Q: The target is a helix-turn-helix domain-containing protein from Actinomycetes: MDQKAAGESVVAARPTAADPLERLTPQELQVVRLARDGGTSREIAAQLFLSPRTVEHHLYRAYRKLGIRSRRELTRLGLA

The starting minibinder is: GPPPPKEPFVIYFNENAEPDDDAPYIAGFRAEDGTIDVGIRISDDELVALEYQPTEEGLKKFEKDVKEIAKEYGVKIDKKALKKAKKAMKKLQ

The two are predicted to dock like this:
């Protein structure tokens, strides 16, 4: 029951927020924060009880929402 | 546990690779805005997010980009795997 459905109802009505981090689902935000802190996909997956492929799916979708291509650009975003 | 999200395609660089967290792969799907979103995963900490138009021009750019990224990161993609990826991209058109 995790994040798969998060983008279908209320979130679709809300992603006009000025802060690009508000466009991420809760799971995408968790994954992005861990990736910024140096976590590999395998490490993040173990911590969140996901597969590494699921983590990587969340990452590249989050990168698109943030307008970046890779983790190198995450350090510029000032994540909380 | 919950099943992982389903991608329209996932194709490993090496056709004999087992699905694990070490094997390079290409994933892609048709986005809601009509573009094709692609993730080229090189390693556990190197993933490149790209997008392409669902056209023959986009397909040509996709093939060029895959070869350039593979060369840049020193990884090899099997010819059969690249052919499968091109086919998968064309099916998303």
């Amino acid at each position: 029951m995790d994040q798969k459905a998060a983008g279908e109802s209320v979130v679709a009505a809300r992603p006009t927020a000025a802060d690009p981090l508000e466009r991420l689902t809760p799971q995408e935000l968790q994954v992005v924060r861990l990736a910024r802190d140096g976590g590999t996909s395998r490490e993040i997956a173990a911590q969140l009880f996901l597969s590494p492929r699921t983590v990587e799916h969340h990452l590249y979708r989050a990168y698109r929402k943030l307008g970046i291509r890779s983790r190198r650009e995450l350090t510029r975003l000032g994540l909380a | 546990g919950p099943p992982p999200p389903k991608e329209p395609f996932v194709i490993y660089f090496n056709e004999n690779a087992e699905p694990d967290d070490d094997a390079p792969y290409i994933a892609g799907f048709r986005a809601e805005d009509g573009t094709i979103d692609v993730g080229i995963r090189i390693s556990d900490d190197e993933l490149v997010a790209l997008e392409y138009q669902p056209t023959e021009e986009g397909l040509k750019k996709f093939e060029k980009d895959v070869k350039e990224i593979a060369k840049e990161y020193g990884v090899k993609i099997d010819k059969k795997a690249l052919k499968k990826a091109k086919k998968a991209m064309k099916k998303l058109q």

A: All structures and changes in binding here are predictions, not measurements.

Q: The first trial edits the binder with P5->D and A49->P. What happens?

A: The pair is expected to reduce affinity. Loop position 5 makes no lasting contact either way. In strand 4, A49 forms a backbone hydrogen bond with target R69, which proline, lacking an amide hydrogen, loses. That probably contributes, and the binder shifts position.

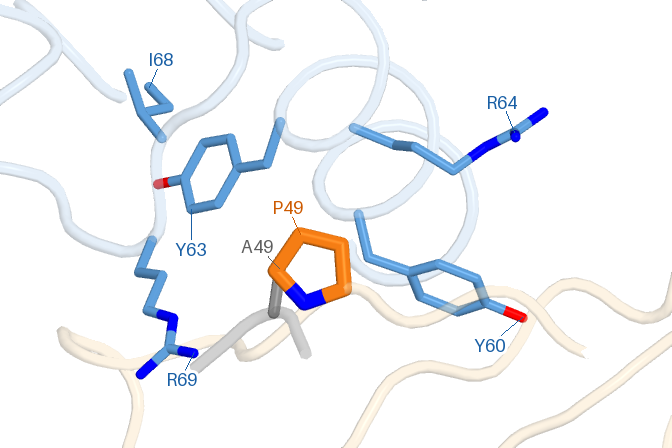
A49->P near target Y60, Y63, R64 and R69, with the old side chain gray, the new one orange and target residues blue. The close-ups each come from a single predicted structure, whose polar contacts are dashed; some don't hold up in repeat predictions, and the text doesn't count them.

Q: What about F29->W in strand 2 with I40->L in strand 3?

A: These edits are predicted to boost binding and give the new working design. F29 lies against target Y60 and R61, while the larger tryptophan meets H57 and Y60, plausibly a good aromatic match. Binder L40 and Y25 also gain hydrogen bonds to Y60, so either edit could be responsible.

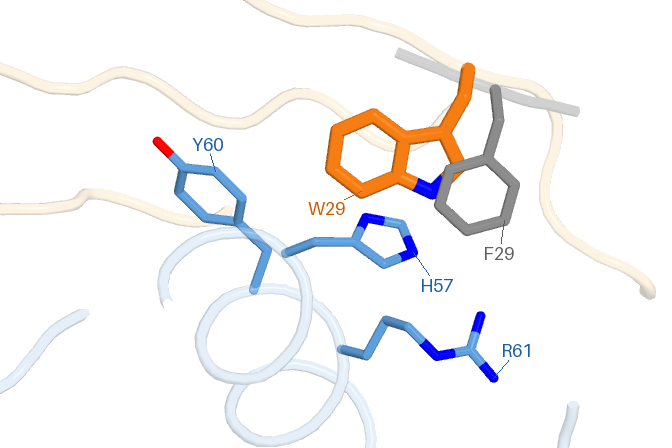
F29->W near target H57, Y60 and R61.

Q: And E32->L with D37->H?

A: Affinity is expected to fall sharply, and no reliable bound arrangement emerges. Loop residue E32 has no lasting contact, but D37 in strand 3 forms a salt bridge with target R64. Removing that negative charge is the likelier cause.

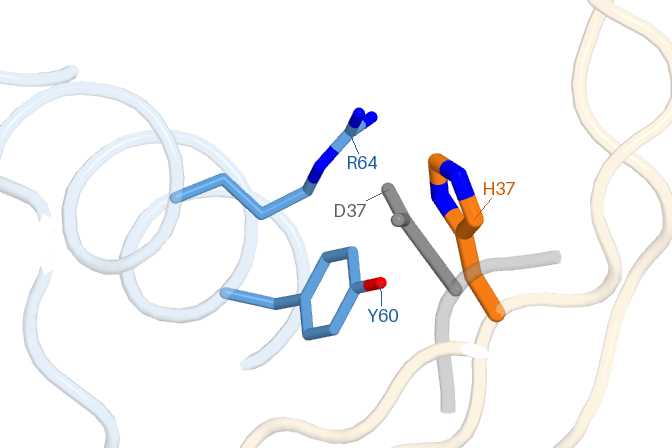
D37->H near target Y60 and R64.

Q: How does L40->I fare with the loop edit D45->W?

A: It is predicted to diminish binding greatly. Tryptophan keeps D45's contacts with target T40 and R71 and reaches G38 too, but position 40 loses its backbone hydrogen bond to target Y60. Extra contact in the loop apparently does not compensate.

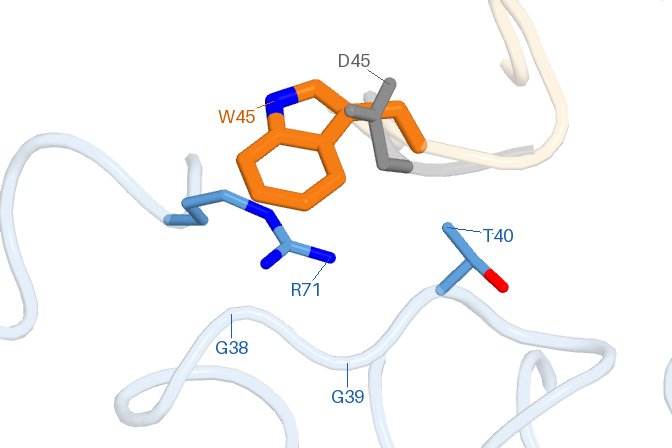
D45->W near target G38, T40 and R71.

Q: Suppose those positions take L40->E and D45->E?

A: A large drop in affinity is expected. The binder cannot be placed with confidence, so the new contacts are unknown. Replacing leucine with a charge might disturb the strand that bonds to target Y60.

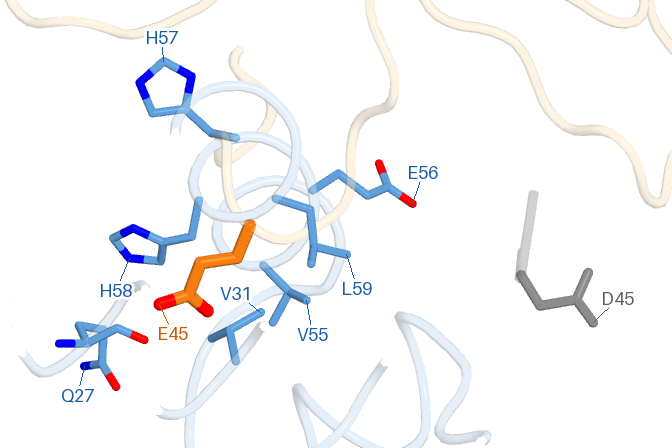
D45->E overlaid on the working design's pose, with target E56, H57 and L59 among the residues drawn.

Q: What do E46->P and V48->L do in strand 4?

A: They are predicted to diminish binding severely. Position 46 trades a salt bridge with target R72 for contact with E56 and Y60, while position 48 stays marginal. Proline may distort the adjoining loop, where binder D44 loses hydrogen bonds to target T40 and S41.

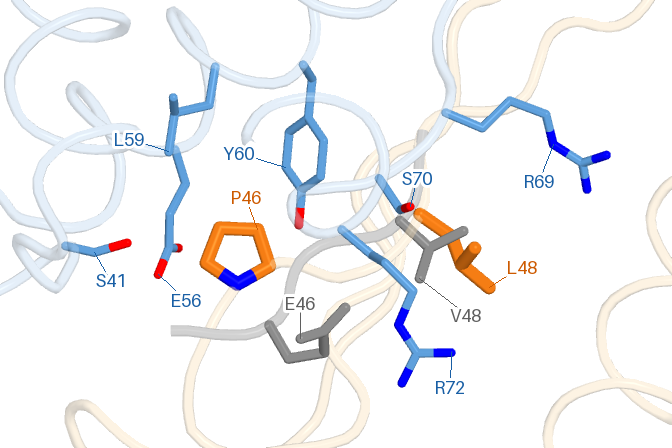
E46->P and V48->L near target E56, Y60, R69 and R72.

Q: And D21->S in a loop, with L50->H in strand 4?

A: This trial is expected to reduce affinity substantially. Serine gives up D21's salt bridge with target R42 and its contact with P52, and histidine loses L50's packing against target R69. Either loss could matter.

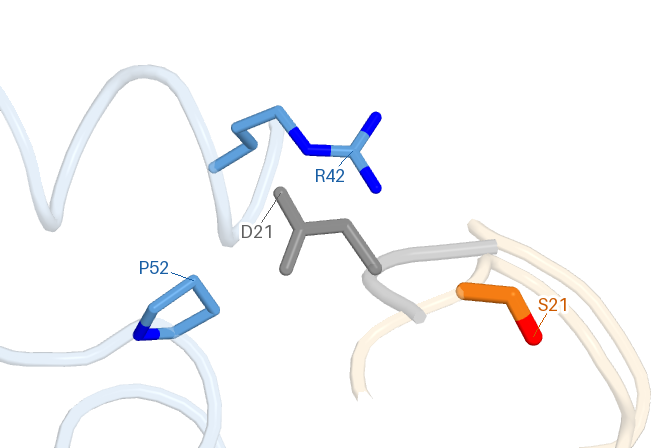
D21->S near target R42 and P52.

Q: What about D21->G with L40->K?

A: Much weaker binding is predicted, with no dependable model of the complex. Glycine has no side chain to offer target R42 or P52, and lysine may unsettle strand 3. Their effects cannot be separated.

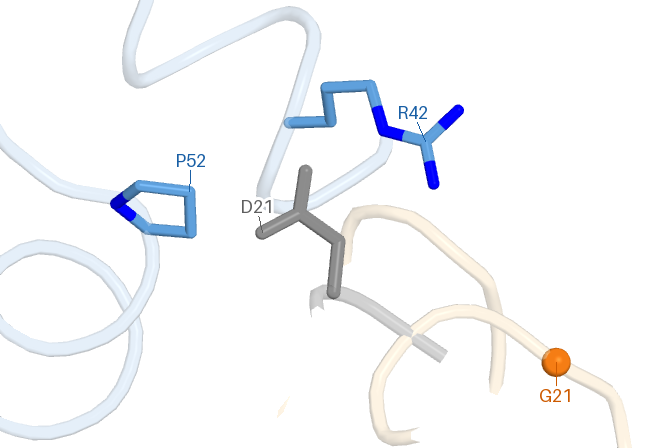
D21->G overlaid on the working design's pose near target R42 and P52.

Q: How does D45->W do alongside E32->Q?

A: The combination is expected to reduce affinity. Q32 stays out of contact, and W45 retains target T40 and R71. Elsewhere, binder Y25 loses contacts with target E56 and Y60, and binder T35 loses its hydrogen bond to R64, so the cost may be indirect.

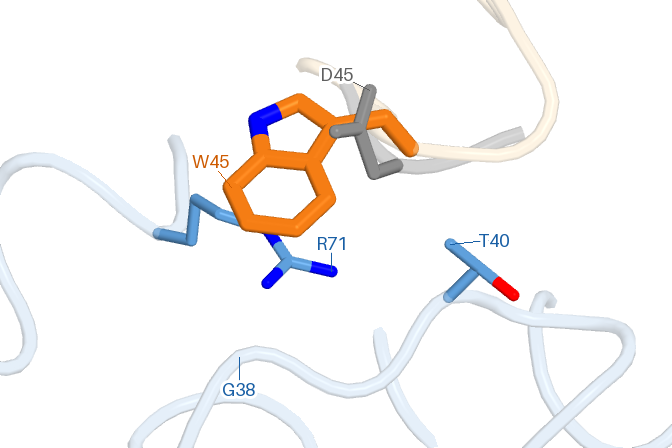
D45->W near target G38, T40 and R71.

Q: And A31->L in strand 2 with D45->E?

A: Binding is predicted to diminish markedly. Leucine rests against target R64, which alanine only grazes, but E45 loses contact with target T40. Binder D21's salt bridge to R42 and D44's backbone hydrogen bond to S41 also disappear, perhaps outweighing the gain.

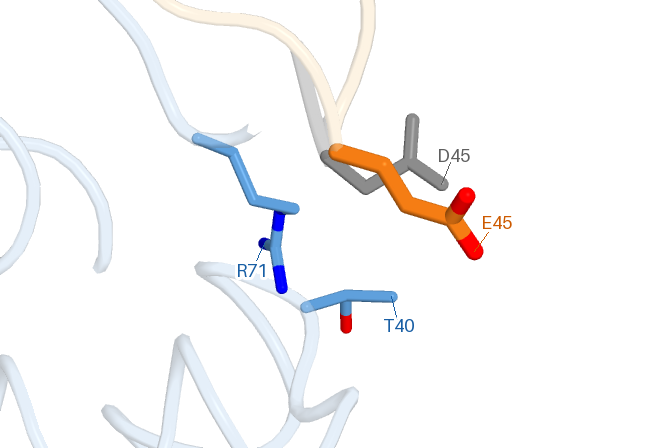
D45->E near target T40 and R71.

Q: What follows from E32->D with L47->F?

A: They are expected to reduce affinity steeply, and the binder's placement becomes uncertain. In strand 4, L47 nestles against target E56, L59 and Y60. Since position 32 has no lasting contact, the likelier explanation is that phenylalanine is too bulky there.

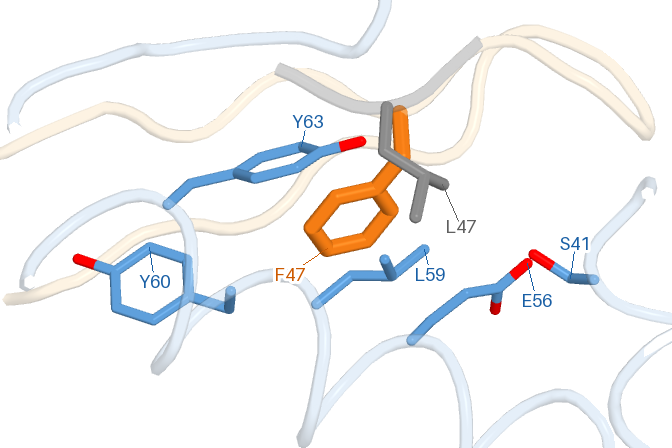
L47->F near target E56, L59 and Y60.

Q: What about L47->V with D21->F?

A: Predicted binding is essentially unchanged, so the working design stands. Valine keeps all of leucine's partners. F21 touches target P52 but loses R42, suggesting that this salt bridge is dispensable, unless valine offsets its loss.

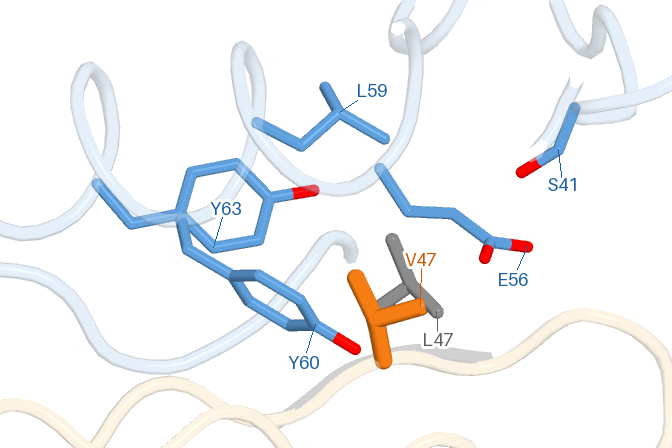
L47->V near target E56, L59 and Y60.

Q: And L47->V with D45->K?

A: This pair is expected to enhance affinity and joins the working design. Both positions keep their contacts, including the backbone hydrogen bond from 45 to target R71. Binder E46 gains a salt bridge with R71, while D44 loses bonds to target T40 and S41. These mixed changes do not clearly explain the gain.

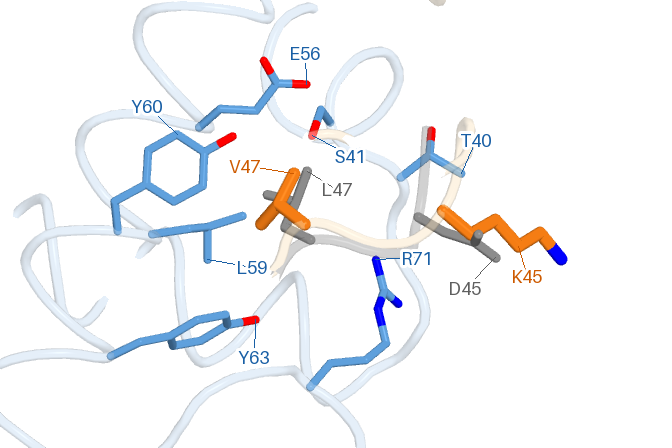
L47->V and D45->K near target T40, L59, Y60 and R71.

Q: What do E46->D and E51->T do in strand 4?

A: They are predicted to boost binding, and both carry forward. D46 gives up glutamate's hydrogen bond to target S70 and salt bridge with R71. T51 still touches target R64, without the salt bridge. However, binder D44 regains contact with T40 and backbone bonds with S41, so shorter side chains may let the loop sit better.

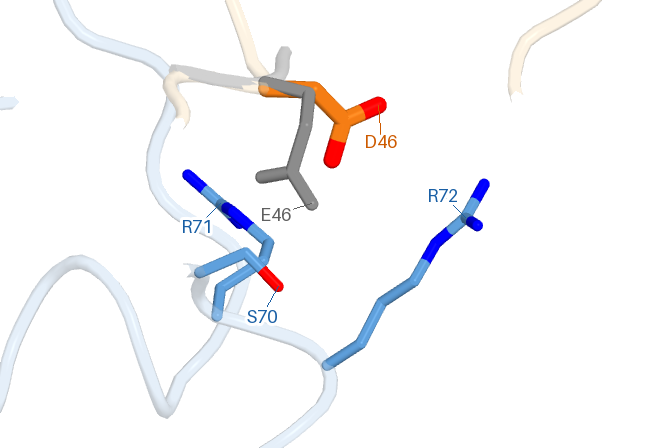
E46->D near target S70, R71 and R72.

Q: And the loop edit D44->E with D65->T in helix 1?

A: Affinity is expected to decrease. D44 hydrogen-bonds with target T40, S41 and R42 and forms a salt bridge with R42, whereas the longer glutamate only brushes T40. Threonine loses D65's salt bridge with target R69. Either could contribute.

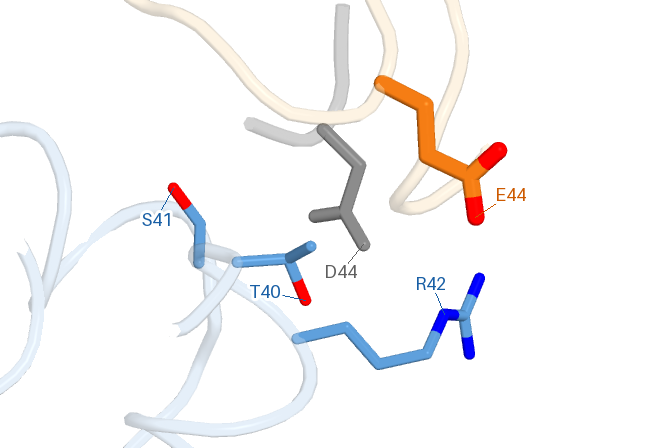
D44->E near target T40, S41 and R42.

Q: What if K45->D and T51->E restore the starting residues?

A: That is predicted to diminish binding strongly. E51 recovers its salt bridge with target R64, but D45 keeps only the backbone bond to R71, losing lysine's packing. Binder V48 and L50 also part from target R69. Close fit seems to matter more here than opposite charges.

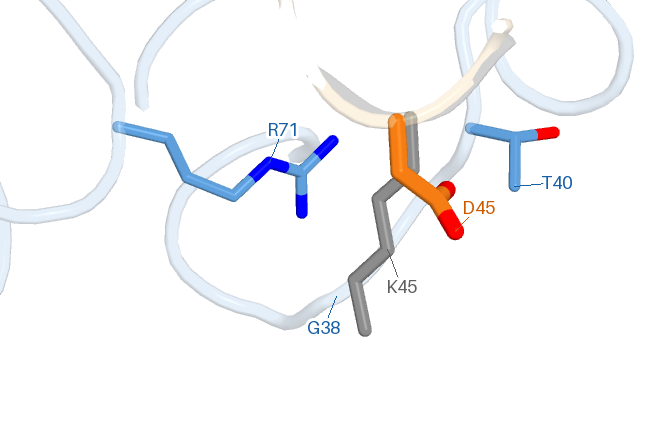
K45->D near target G38, T40 and R71.

Q: How does D44->H fare with D65->E?

A: Little change in affinity is expected, and the working design stays. Histidine loses D44's bonds and only skims target T40 and S41, while E65 preserves the salt bridge with target R69. D44's network may therefore be replaceable, and the earlier drop may owe more to D65->T.

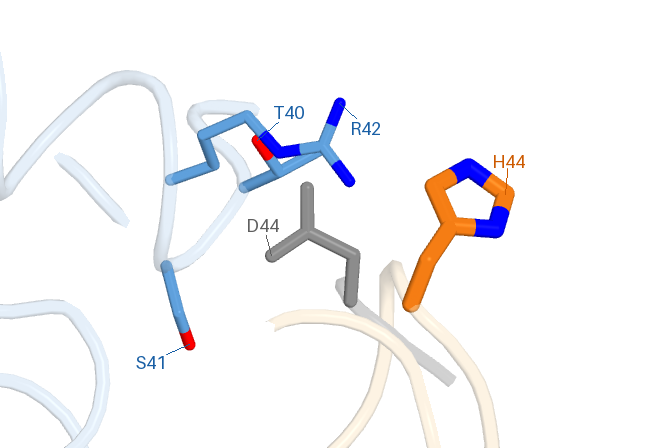
D44->H near target T40, S41 and R42.

Q: Which design is best overall?

A: The one carrying F29->W, I40->L, D45->K, E46->D, L47->V and E51->T. It has a confidently modelled interface and is expected to enhance affinity greatly over the start.

Its sequence is: GPPPPKEPFVIYFNENAEPDDDAPYIAGWRAEDGTIDVGLRISDKDVVALTYQPTEEGLKKFEKDVKEIAKEYGVKIDKKALKKAKKAMKKLQ

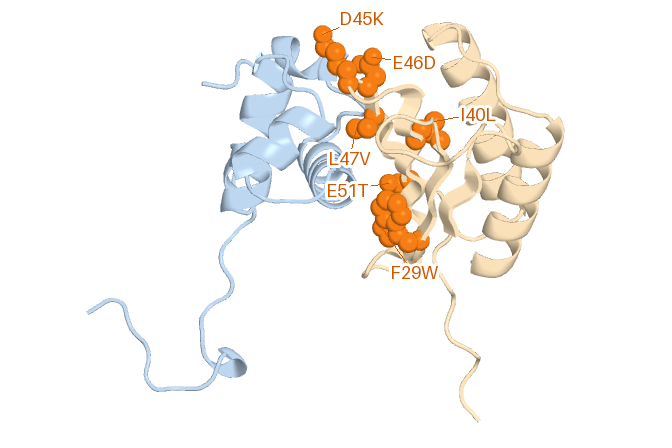
The final complex, with the target pale blue, the binder pale orange and changed side chains as orange spheres.

Q: What does this target want from a binder?

A: The predictions favor surrounding target Y60 with aromatics at binder positions 25 and 29, a modest aliphatic side chain at 47, and alanine at 49, whose backbone pairs with target R69. They favor leucine at 40, nonpolar packing at 50, and acids at 37 and 65 facing target R64 and R69. Around target T40 to R42 and R71, they favor D44, K45 and D46, together with threonine at 51, although 44 appears to tolerate histidine.

Because the edits come in pairs, individual blame is tentative. Still, the predictions argue against proline in strand 4, a bulky ring at 47, charge at 40, and tryptophan or glutamate at 45. They also discourage adding an acid at the expense of packing simply because a target arginine is nearby.